The target is a TetR family transcriptional regulator from Actinomadura.

Target sequence: MESTGGLREHKGELREGEPRESGRPGAAGGRPGPAAGWPEPRGGLRERKKEATRRALHEAAMRLSVEHGLDEVTVEAIADAAGVSRRTFSNYFGGKEEALLYSGEQRMRALLEIFPTRPEDESSWTALQATWRLVHERFGDLDPQWAAQVRLARNHPSVLARQLAHYAEFERALTELIAERDGVPSAGLRHRVMAGAFMTALRIASVIWTEERSTRSLAEVVEETLAEISREYR

Starting minibinder sequence: SEEVARKALSYLNEIIWLAKEGKDELKNAKKAIEEVLENGATPASIKEIKRALRAASILFRWAADEFEDLKEFLKAQ

In silico complex, binder last:
Amino acid sequence: MESTGGLREHKGELREGEPRESGRPGAAGGRPGPAAGWPEPRGGLRERKKEATRRALHEAAMRLSVEHGLDEVTVEAIADAAGVSRRTFSNYFGGKEEALLYSGEQRMRALLEIFPTRPEDESSWTALQATWRLVHERFGDLDPQWAAQVRLARNHPSVLARQLAHYAEFERALTELIAERDGVPSAGLRHRVMAGAFMTALRIASVIWTEERSTRSLAEVVEETLAEISREYR
Amino acid sequence: SEEVARKALSYLNEIIWLAKEGKDELKNAKKAIEEVLENGATPASIKEIKRALRAASILFRWAADEFEDLKEFLKAQ
């Protein structure tokens, strides 16, 4: 009668989320949990490796799509170029279109993360602008990959459809954060319009920047577009 | 090469900048805590402490991530 408890894998991959397991042998009572409202510590070698893999897949997808045209690029080719299996690719992305959009998604996630921490004495519009500048400074000016991503979305309905879905999700999340910052229980017209205007400014700036062949920095175009959209409409 | 050195310097400047932003938020939290010790806690002062500490935590994590990117860049050279 052999082993009875082979429920654990040597190395199981668990979804990023809530660990429910606790308890260390020999430790005094329960460990204190994180304070309410404090972000959980993130990172560690495992999470850095996952993000490095996502970045490598994104970069491979972008390079292959620029070199060969998106329609000629397979998930297998992307995975091979990043040095991973197709199964590993599928653990990170649902398809090549999602891999192309990774860098923009990371910027949006960073923006949603830091925006709530802006000082209370800033208007929500000022806080959004300051947040964008902080996120842009962290990621720097886009290399040719951002311009290529904008062109790929314009030329491929499958990429455009995914990009628009991501924008809609981001706009909804941002709307709720603006309402929360204003101290109201639910978002109203003002919050929806402000989030929509901000996203529209970012989208228009990206298109203009690409049409100008990136002769000035994306930051310059974004700041000009944000200034224009915030001019009086009266 | 000069190109490698300039890129490494770009990473370092980003790390320094993020650390300075995080330090400033820690100073905001410290000032708010000192005000609580002197004048007592209010909902506003507790909210400011939590806000500033949350901001600092994020900024230092971003700095650490950038530092790891620098290390990987230099390793690849």
């Amino acid at each position: 009668m052999e082993s009875t408890g082979g429920l654990r894998e040597h190395k199981g991959e668990l979804r990023e989320g809530e660990p429910r397991e606790s308890g260390r042998p020999g430790a005094a009572g329960g460990r204190p949990g994180p304070a309410a409202g404090w972000p959980e510590p993130r990172g560690g070698l495992r999470e850095r490796k996952k993000e490095a893999t996502r970045r490598a897949l994104h970069e491979a997808a972008m390079r292959l799509s620029v070199e060969h045209g998106l329609d000629e690029v397979t998930v297998e080719a992307i995975a091979d170029a990043a040095g991973v299996s197709r199964r590993t690719f599928s653990n990170y992305f649902g398809g090549k279109e999602e891999a192309l959009l990774y860098s923009g998604e990371q910027r949006m996630r960073a923006l949603l993360e830091i925006f709530p921490t802006r000082p209370e004495d800033e208007s929500s519009w000022t806080a959004l602008q300051a947040t964008w500048r902080l996120v842009h400074e962290r990621f720097g000016d886009l290399d040719p990959q951002w311009a290529a991503q904008v062109r790929l979305a314009r030329n491929h309905p499958s990429v455009l459809a995914r990009q628009l879905a991501h924008y809609a999700e981001f706009e909804r999340a941002l709307t709720e954060l603006i309402a929360e910052r204003d101290g109201v229980p639910s978002a109203g017209l003002r919050h929806r319009v402000m989030a929509g205007a901000f996203m529209t400014a970012l989208r228009i700036a990206s298109v203009i920047w690409t049409e100008e062949r990136s002769t000035r920095s994306l930051a310059e175009v974004v700041e000009e577009t944000l200034a224009e959209i915030s001019r009086e409409y009266r | 090469s000069e190109e490698v050195a300039r890129k490494a310097l770009s990473y370092l400047n980003e790390i320094i900048w993020l650390a300075k932003e995080g330090k400033d938020e820690l100073k905001n939290a410290k000032k708010a805590i000192e005000e609580v010790l002197e004048n007592g806690a209010t909902p506003a002062s507790i909210k400011e402490i939590k806000r500033a500490l949350r901001a600092a935590s994020i900024l230092f994590r971003w700095a650490a991530d950038e530092f790891e990117d620098l290390k990987e860049f230099l390793k690849a050279q």

All structures here are models, and every effect on binding is a computed estimate that has not been tested experimentally.

The first candidate, I58N, is strongly disfavored by the calculation. In the starting design, Ile58 on the binder's second helix rests against the target's Glu113 and Ile114. With asparagine there, the binder can no longer be placed reliably on the target. A polar amide is probably a poor replacement for branched hydrocarbon beside Ile114. The starting design remains the incumbent, the best so far and the base for the next substitution.

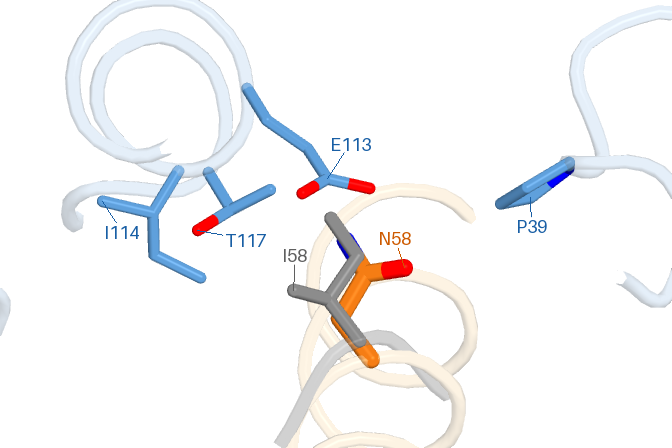
I58N overlaid on the earlier pose near target Glu113 and Ile114, with the old side chain in gray, the new one in orange and target residues in blue. Each close-up shows one of several predicted models, with close polar atoms joined by dashes; the text counts only contacts that most of the models share.

A55K is predicted to impair binding. The binder's Ala55, about one helical turn from Ile58, sits against the target's Thr117, while the lysine variant finds no convincing binding position. The likely reason is that a space suited to a methyl group cannot take a long, charged side chain.

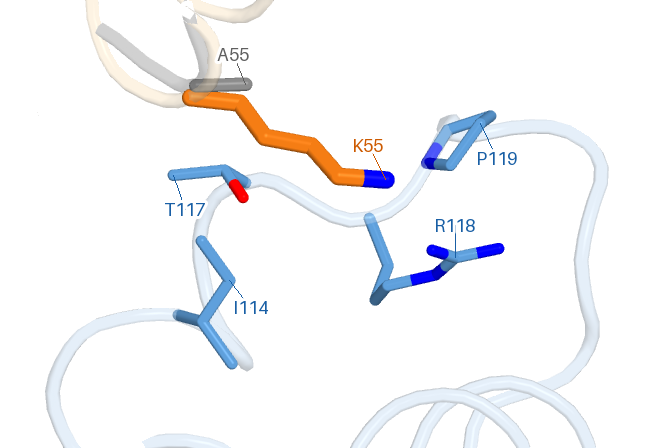
A55K overlaid on the earlier pose, with target Ile114, Thr117, Arg118 and Pro119.

Next comes W62Y, which is predicted to impair binding severely. The binder's Trp62 touches the target's Ala110, Ile114, Leu134 and Arg138 and forms a hydrogen bond with Glu113. With tyrosine, the modeled complex becomes uncertain. Tyrosine is also aromatic and can donate a hydrogen bond, so the size and shape of tryptophan's double ring seem to matter.

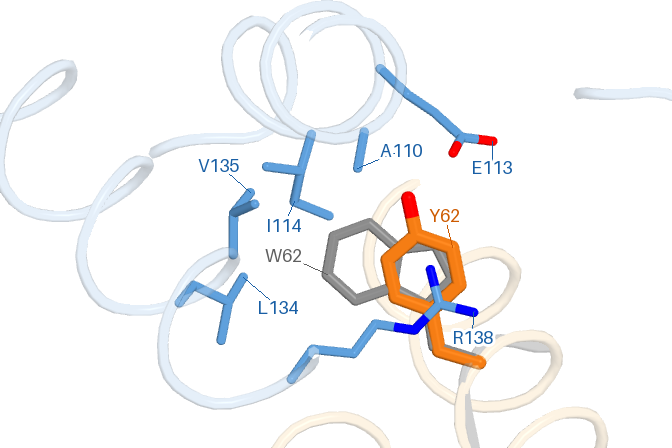
W62Y overlaid on the earlier pose, among target Ala110, Glu113, Ile114, Leu134 and Arg138.

The calculation disfavors E68R. Farther along the second helix, the binder's Glu68 lies against the target's Arg48. Arginine brings a positive charge close to both Arg42 and Arg48 of the target, and the binder shifts. Repulsion between like charges is a plausible cause.

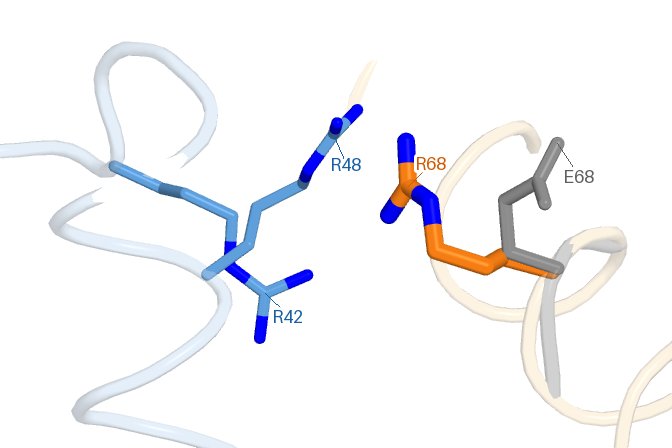
E68R near target Arg42 and Arg48, with the old binder superposed on the new pose.

A55S is also disfavored. Serine keeps alanine's contact with the target's Thr117, although the binder settles differently. The contacts alone do not explain the loss, but together with the lysine result it suggests that position 55 prefers a side chain both small and nonpolar.

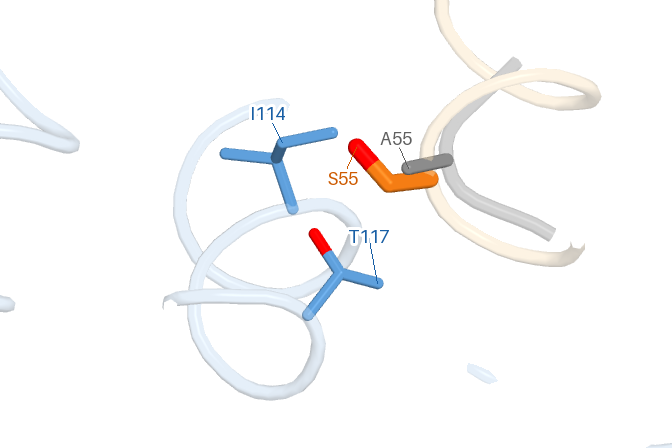
A55S beside target Ile114 and Thr117.

With W62Q, binding is predicted to be greatly impaired. Where tryptophan bridged several target residues, glutamine yields no dependable model of the complex. Like tyrosine, it can form hydrogen bonds, which strengthens the inference that this ability cannot make up for the broad indole ring.

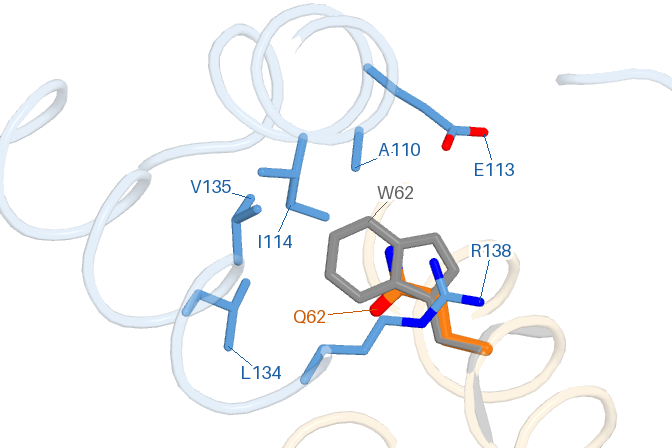
W62Q overlaid on the earlier pose, among target Ala110, Glu113, Ile114, Leu134 and Arg138.

D69E leaves predicted binding about the same. The binder's Asp69 forms a salt bridge with the target's Arg55, and glutamate, one methylene longer, preserves it as the binder repositions. Either acid appears to serve, and the starting design is still the incumbent.

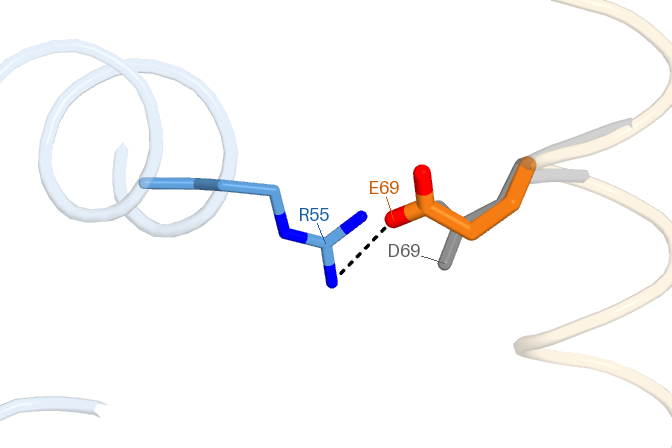
D69E and target Arg55, with the old binder superposed on the new pose.

E68W is predicted to improve binding greatly. Glutamate touched only the target's Arg48, whereas tryptophan lies against both Arg48 and Leu45. The binder moves, and its Asp65 gains a salt bridge to that same arginine. A large, neutral ring can cover a leucine and the flank of an arginine without the repulsion suspected for E68R, which may explain the opposite outcomes. This candidate becomes the incumbent.

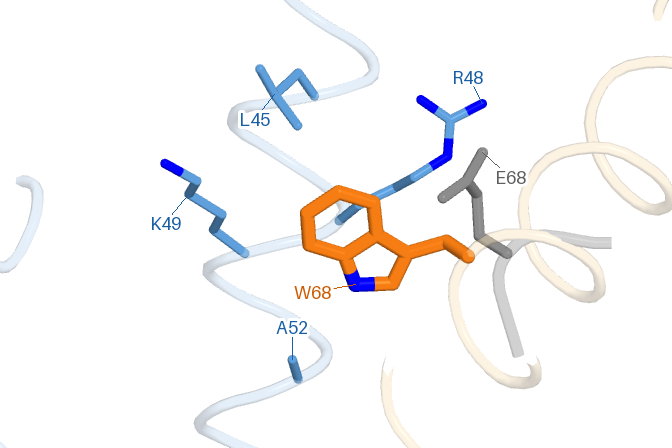
E68W with target Leu45, Arg48, Lys49 and Ala52.

On that background, W17F is favored by the calculation. Position 17 lies on the binder's first helix, and phenylalanine meets the same target residues that tryptophan does in the incumbent: Leu134, Glu137 and Arg138. The pose adjusts, however, and the binder's Leu59 recovers a contact with target Leu134 that it had in the starting design. The smaller ring may let the neighboring nonpolar surfaces fit together better. W17F is carried forward alongside E68W.

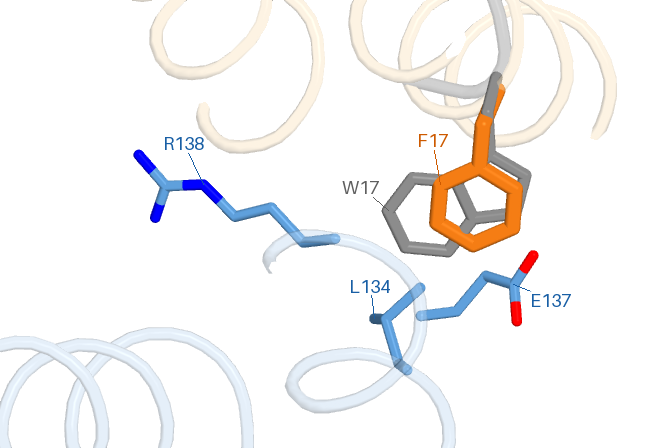
W17F near target Leu134, Glu137 and Arg138, with the old binder superposed on the new pose.

The next substitution, E14G, is predicted to improve binding. Glu14, on the binder's first helix, leans on the target's Arg138, while glycine makes no consistent contact with the target. The binder shifts, and its Trp68 loses a contact it had picked up with target Ala52. These losses do not account for the gain, though removing a side chain might relieve crowding around Arg138. The incumbent now includes Gly14.

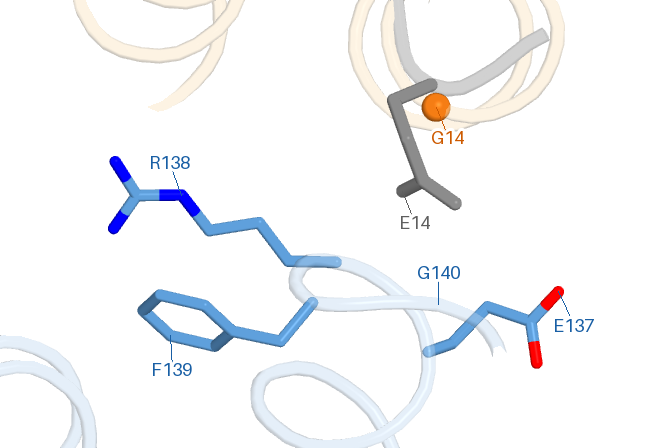
E14G with target Glu137, Arg138, Phe139 and Gly140.

The calculation favors the charge reversal E66K. Glu66, on the binder's second helix, forms a salt bridge with the target's Arg138. Lysine instead lies along Arg138 and makes hydrogen bonds to the backbone of target Glu137 and Arg138. These residues sit near the end of a helix, where exposed carbonyl oxygens often welcome a positively charged donor, and that may outweigh the lost salt bridge.

The surrounding interface rearranges too. The binder's Leu18, Glu21 and Trp62 gain contacts with target Glu137, Leu134 and Val135, respectively. Meanwhile, binder Phe17 leaves Leu134, and Trp62 stops pressing against target Glu113 but keeps its hydrogen bond. E66K joins the incumbent.

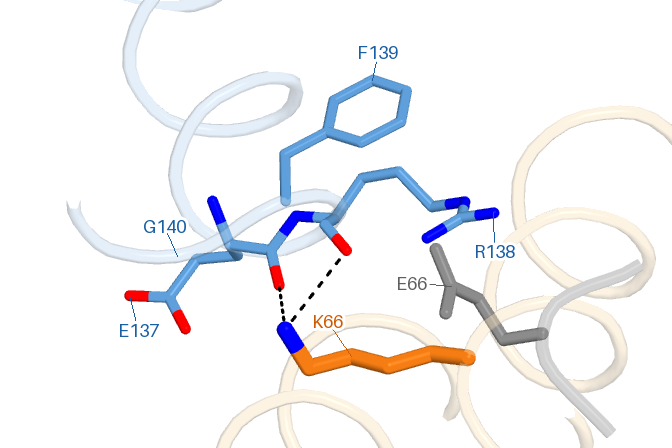
E66K with target Glu137, Arg138, Phe139 and Gly140.

R54W makes essentially no difference to predicted binding. The binder's Arg54 touches the target's Thr117, and tryptophan keeps that contact while also reaching Pro116. Extra contact does not always bring a benefit, and the incumbent retains arginine.

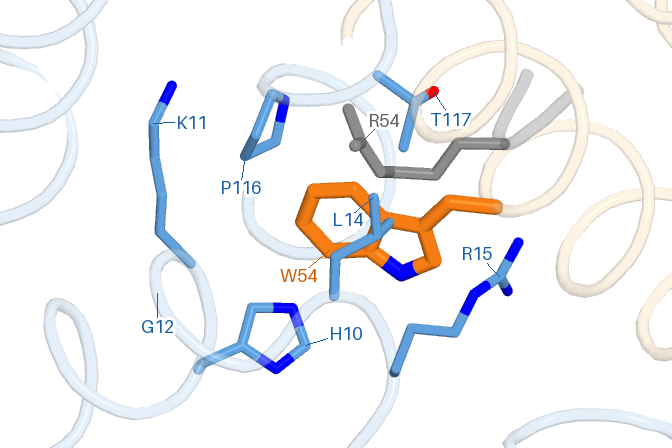
R54W near target Pro116 and Thr117, with His10, Leu14 and Arg15 among the other target residues shown.

F17V is neutral in the calculation. In the incumbent, Phe17 contacts only Glu137 of the target, and valine does the same from a shifted pose. An aromatic ring seems unnecessary for this reduced role, but valine offers no clear advantage, so Phe17 stays.

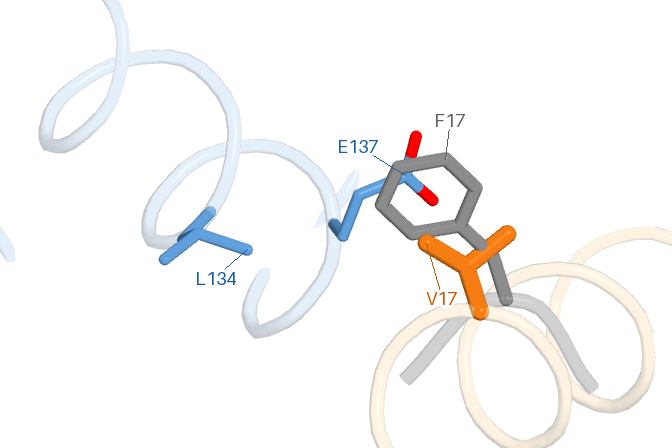
F17V beside target Leu134 and Glu137.

R61W is predicted to impair binding. The binder's Arg61 forms a salt bridge with the target's Glu113, which tryptophan gives up for contacts with target Arg42 and Gly43. As the binder moves, its Lys66 comes against target Glu137, but its Ala55 parts from Thr117. The new contacts apparently do not repay the loss of the charge pair and the close fit at Ala55. The substitution is dropped.

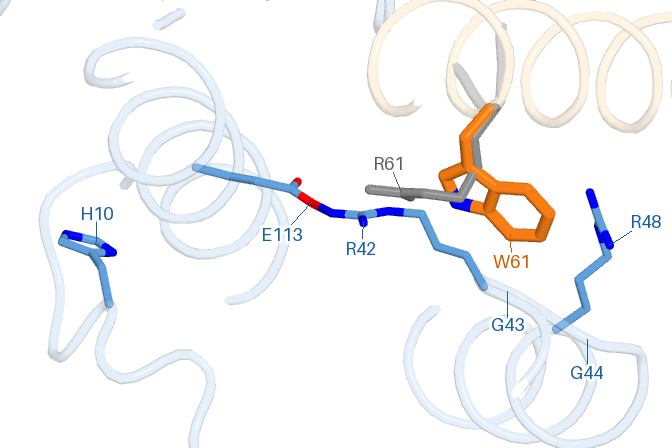
R61W with target Arg42, Gly43, Arg48 and Glu113.

Predicted binding is effectively unchanged by E21R. Glutamate and arginine at this first-helix position both rest against the target's Leu134. The contact probably uses the hydrocarbon stretch that the two side chains share, making the charge at the tip unimportant. The incumbent keeps Glu21.

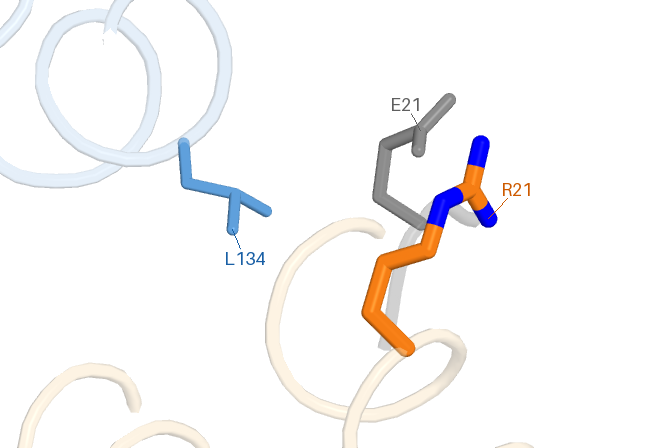
E21R beside target Leu134.

R51E is strongly disfavored by the calculation. Arg51, on the binder's second helix, donates a hydrogen bond to the backbone of target Thr117 and lies against Thr117 and Pro119. Glutamate is shorter, cannot donate that bond, and only grazes target Pro116 and Thr117. The effects spread: binder Lys47 loses its packing against target Glu120, and binder Trp62 loses its hydrogen bond to Glu113. Arg51 thus appears to anchor this part of the helix, and it is retained.

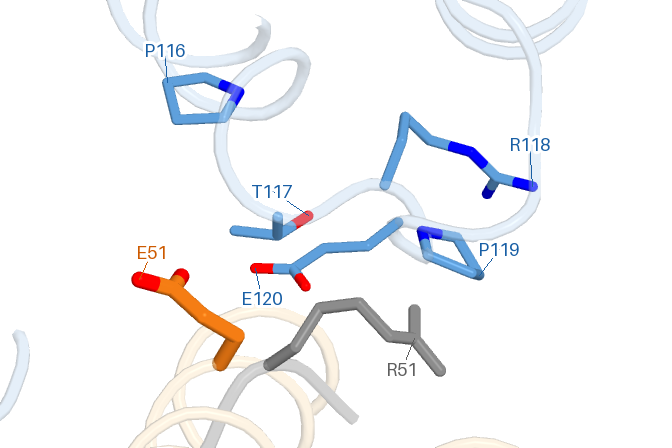
R51E with target Pro116, Thr117, Arg118, Pro119 and Glu120.

The best design overall combines E14G, W17F, E66K and E68W, and the calculation favors it over the starting design by a wide margin.

Final sequence: SEEVARKALSYLNGIIFLAKEGKDELKNAKKAIEEVLENGATPASIKEIKRALRAASILFRWAADKFWDLKEFLKAQ

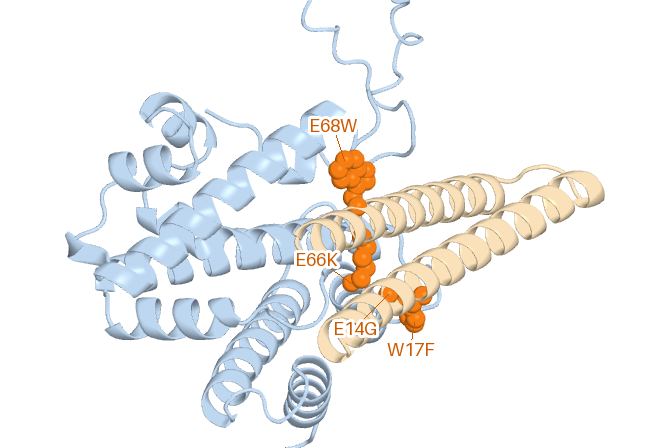
The whole final complex, with the target in pale blue, the binder in pale orange and the side chains that differ from the start as orange spheres.

Against this target, the predictions favor a binder whose second helix presents a nonpolar center. Trp62 spans the target surface around Ala110, Ile114 and Leu134, Ile58 and Leu59 meet Ile114, and the small Ala55 fits against Thr117. Around that center they favor well-placed polar groups: binder Arg51 and Lys66 donate hydrogen bonds to the target's backbone, and binder Arg61 pairs with Glu113. In the final model, the binder's Lys47, Asp65 and Asp69 add salt bridges to target Glu120, Arg48 and Arg138, respectively. At binder position 68, beside target Arg48, tryptophan is much preferred to either charged residue tried.

On the binder's first helix, the predictions favor less bulk, with glycine at 14 and phenylalanine or valine at 17, while positions 21 and 54 tolerate the alternatives tried. They argue against replacing Trp62 with smaller side chains, putting polar residues at 55 or 58, placing a positive charge at 68 near the target's arginines, and giving up the interactions made by Arg51 or Arg61.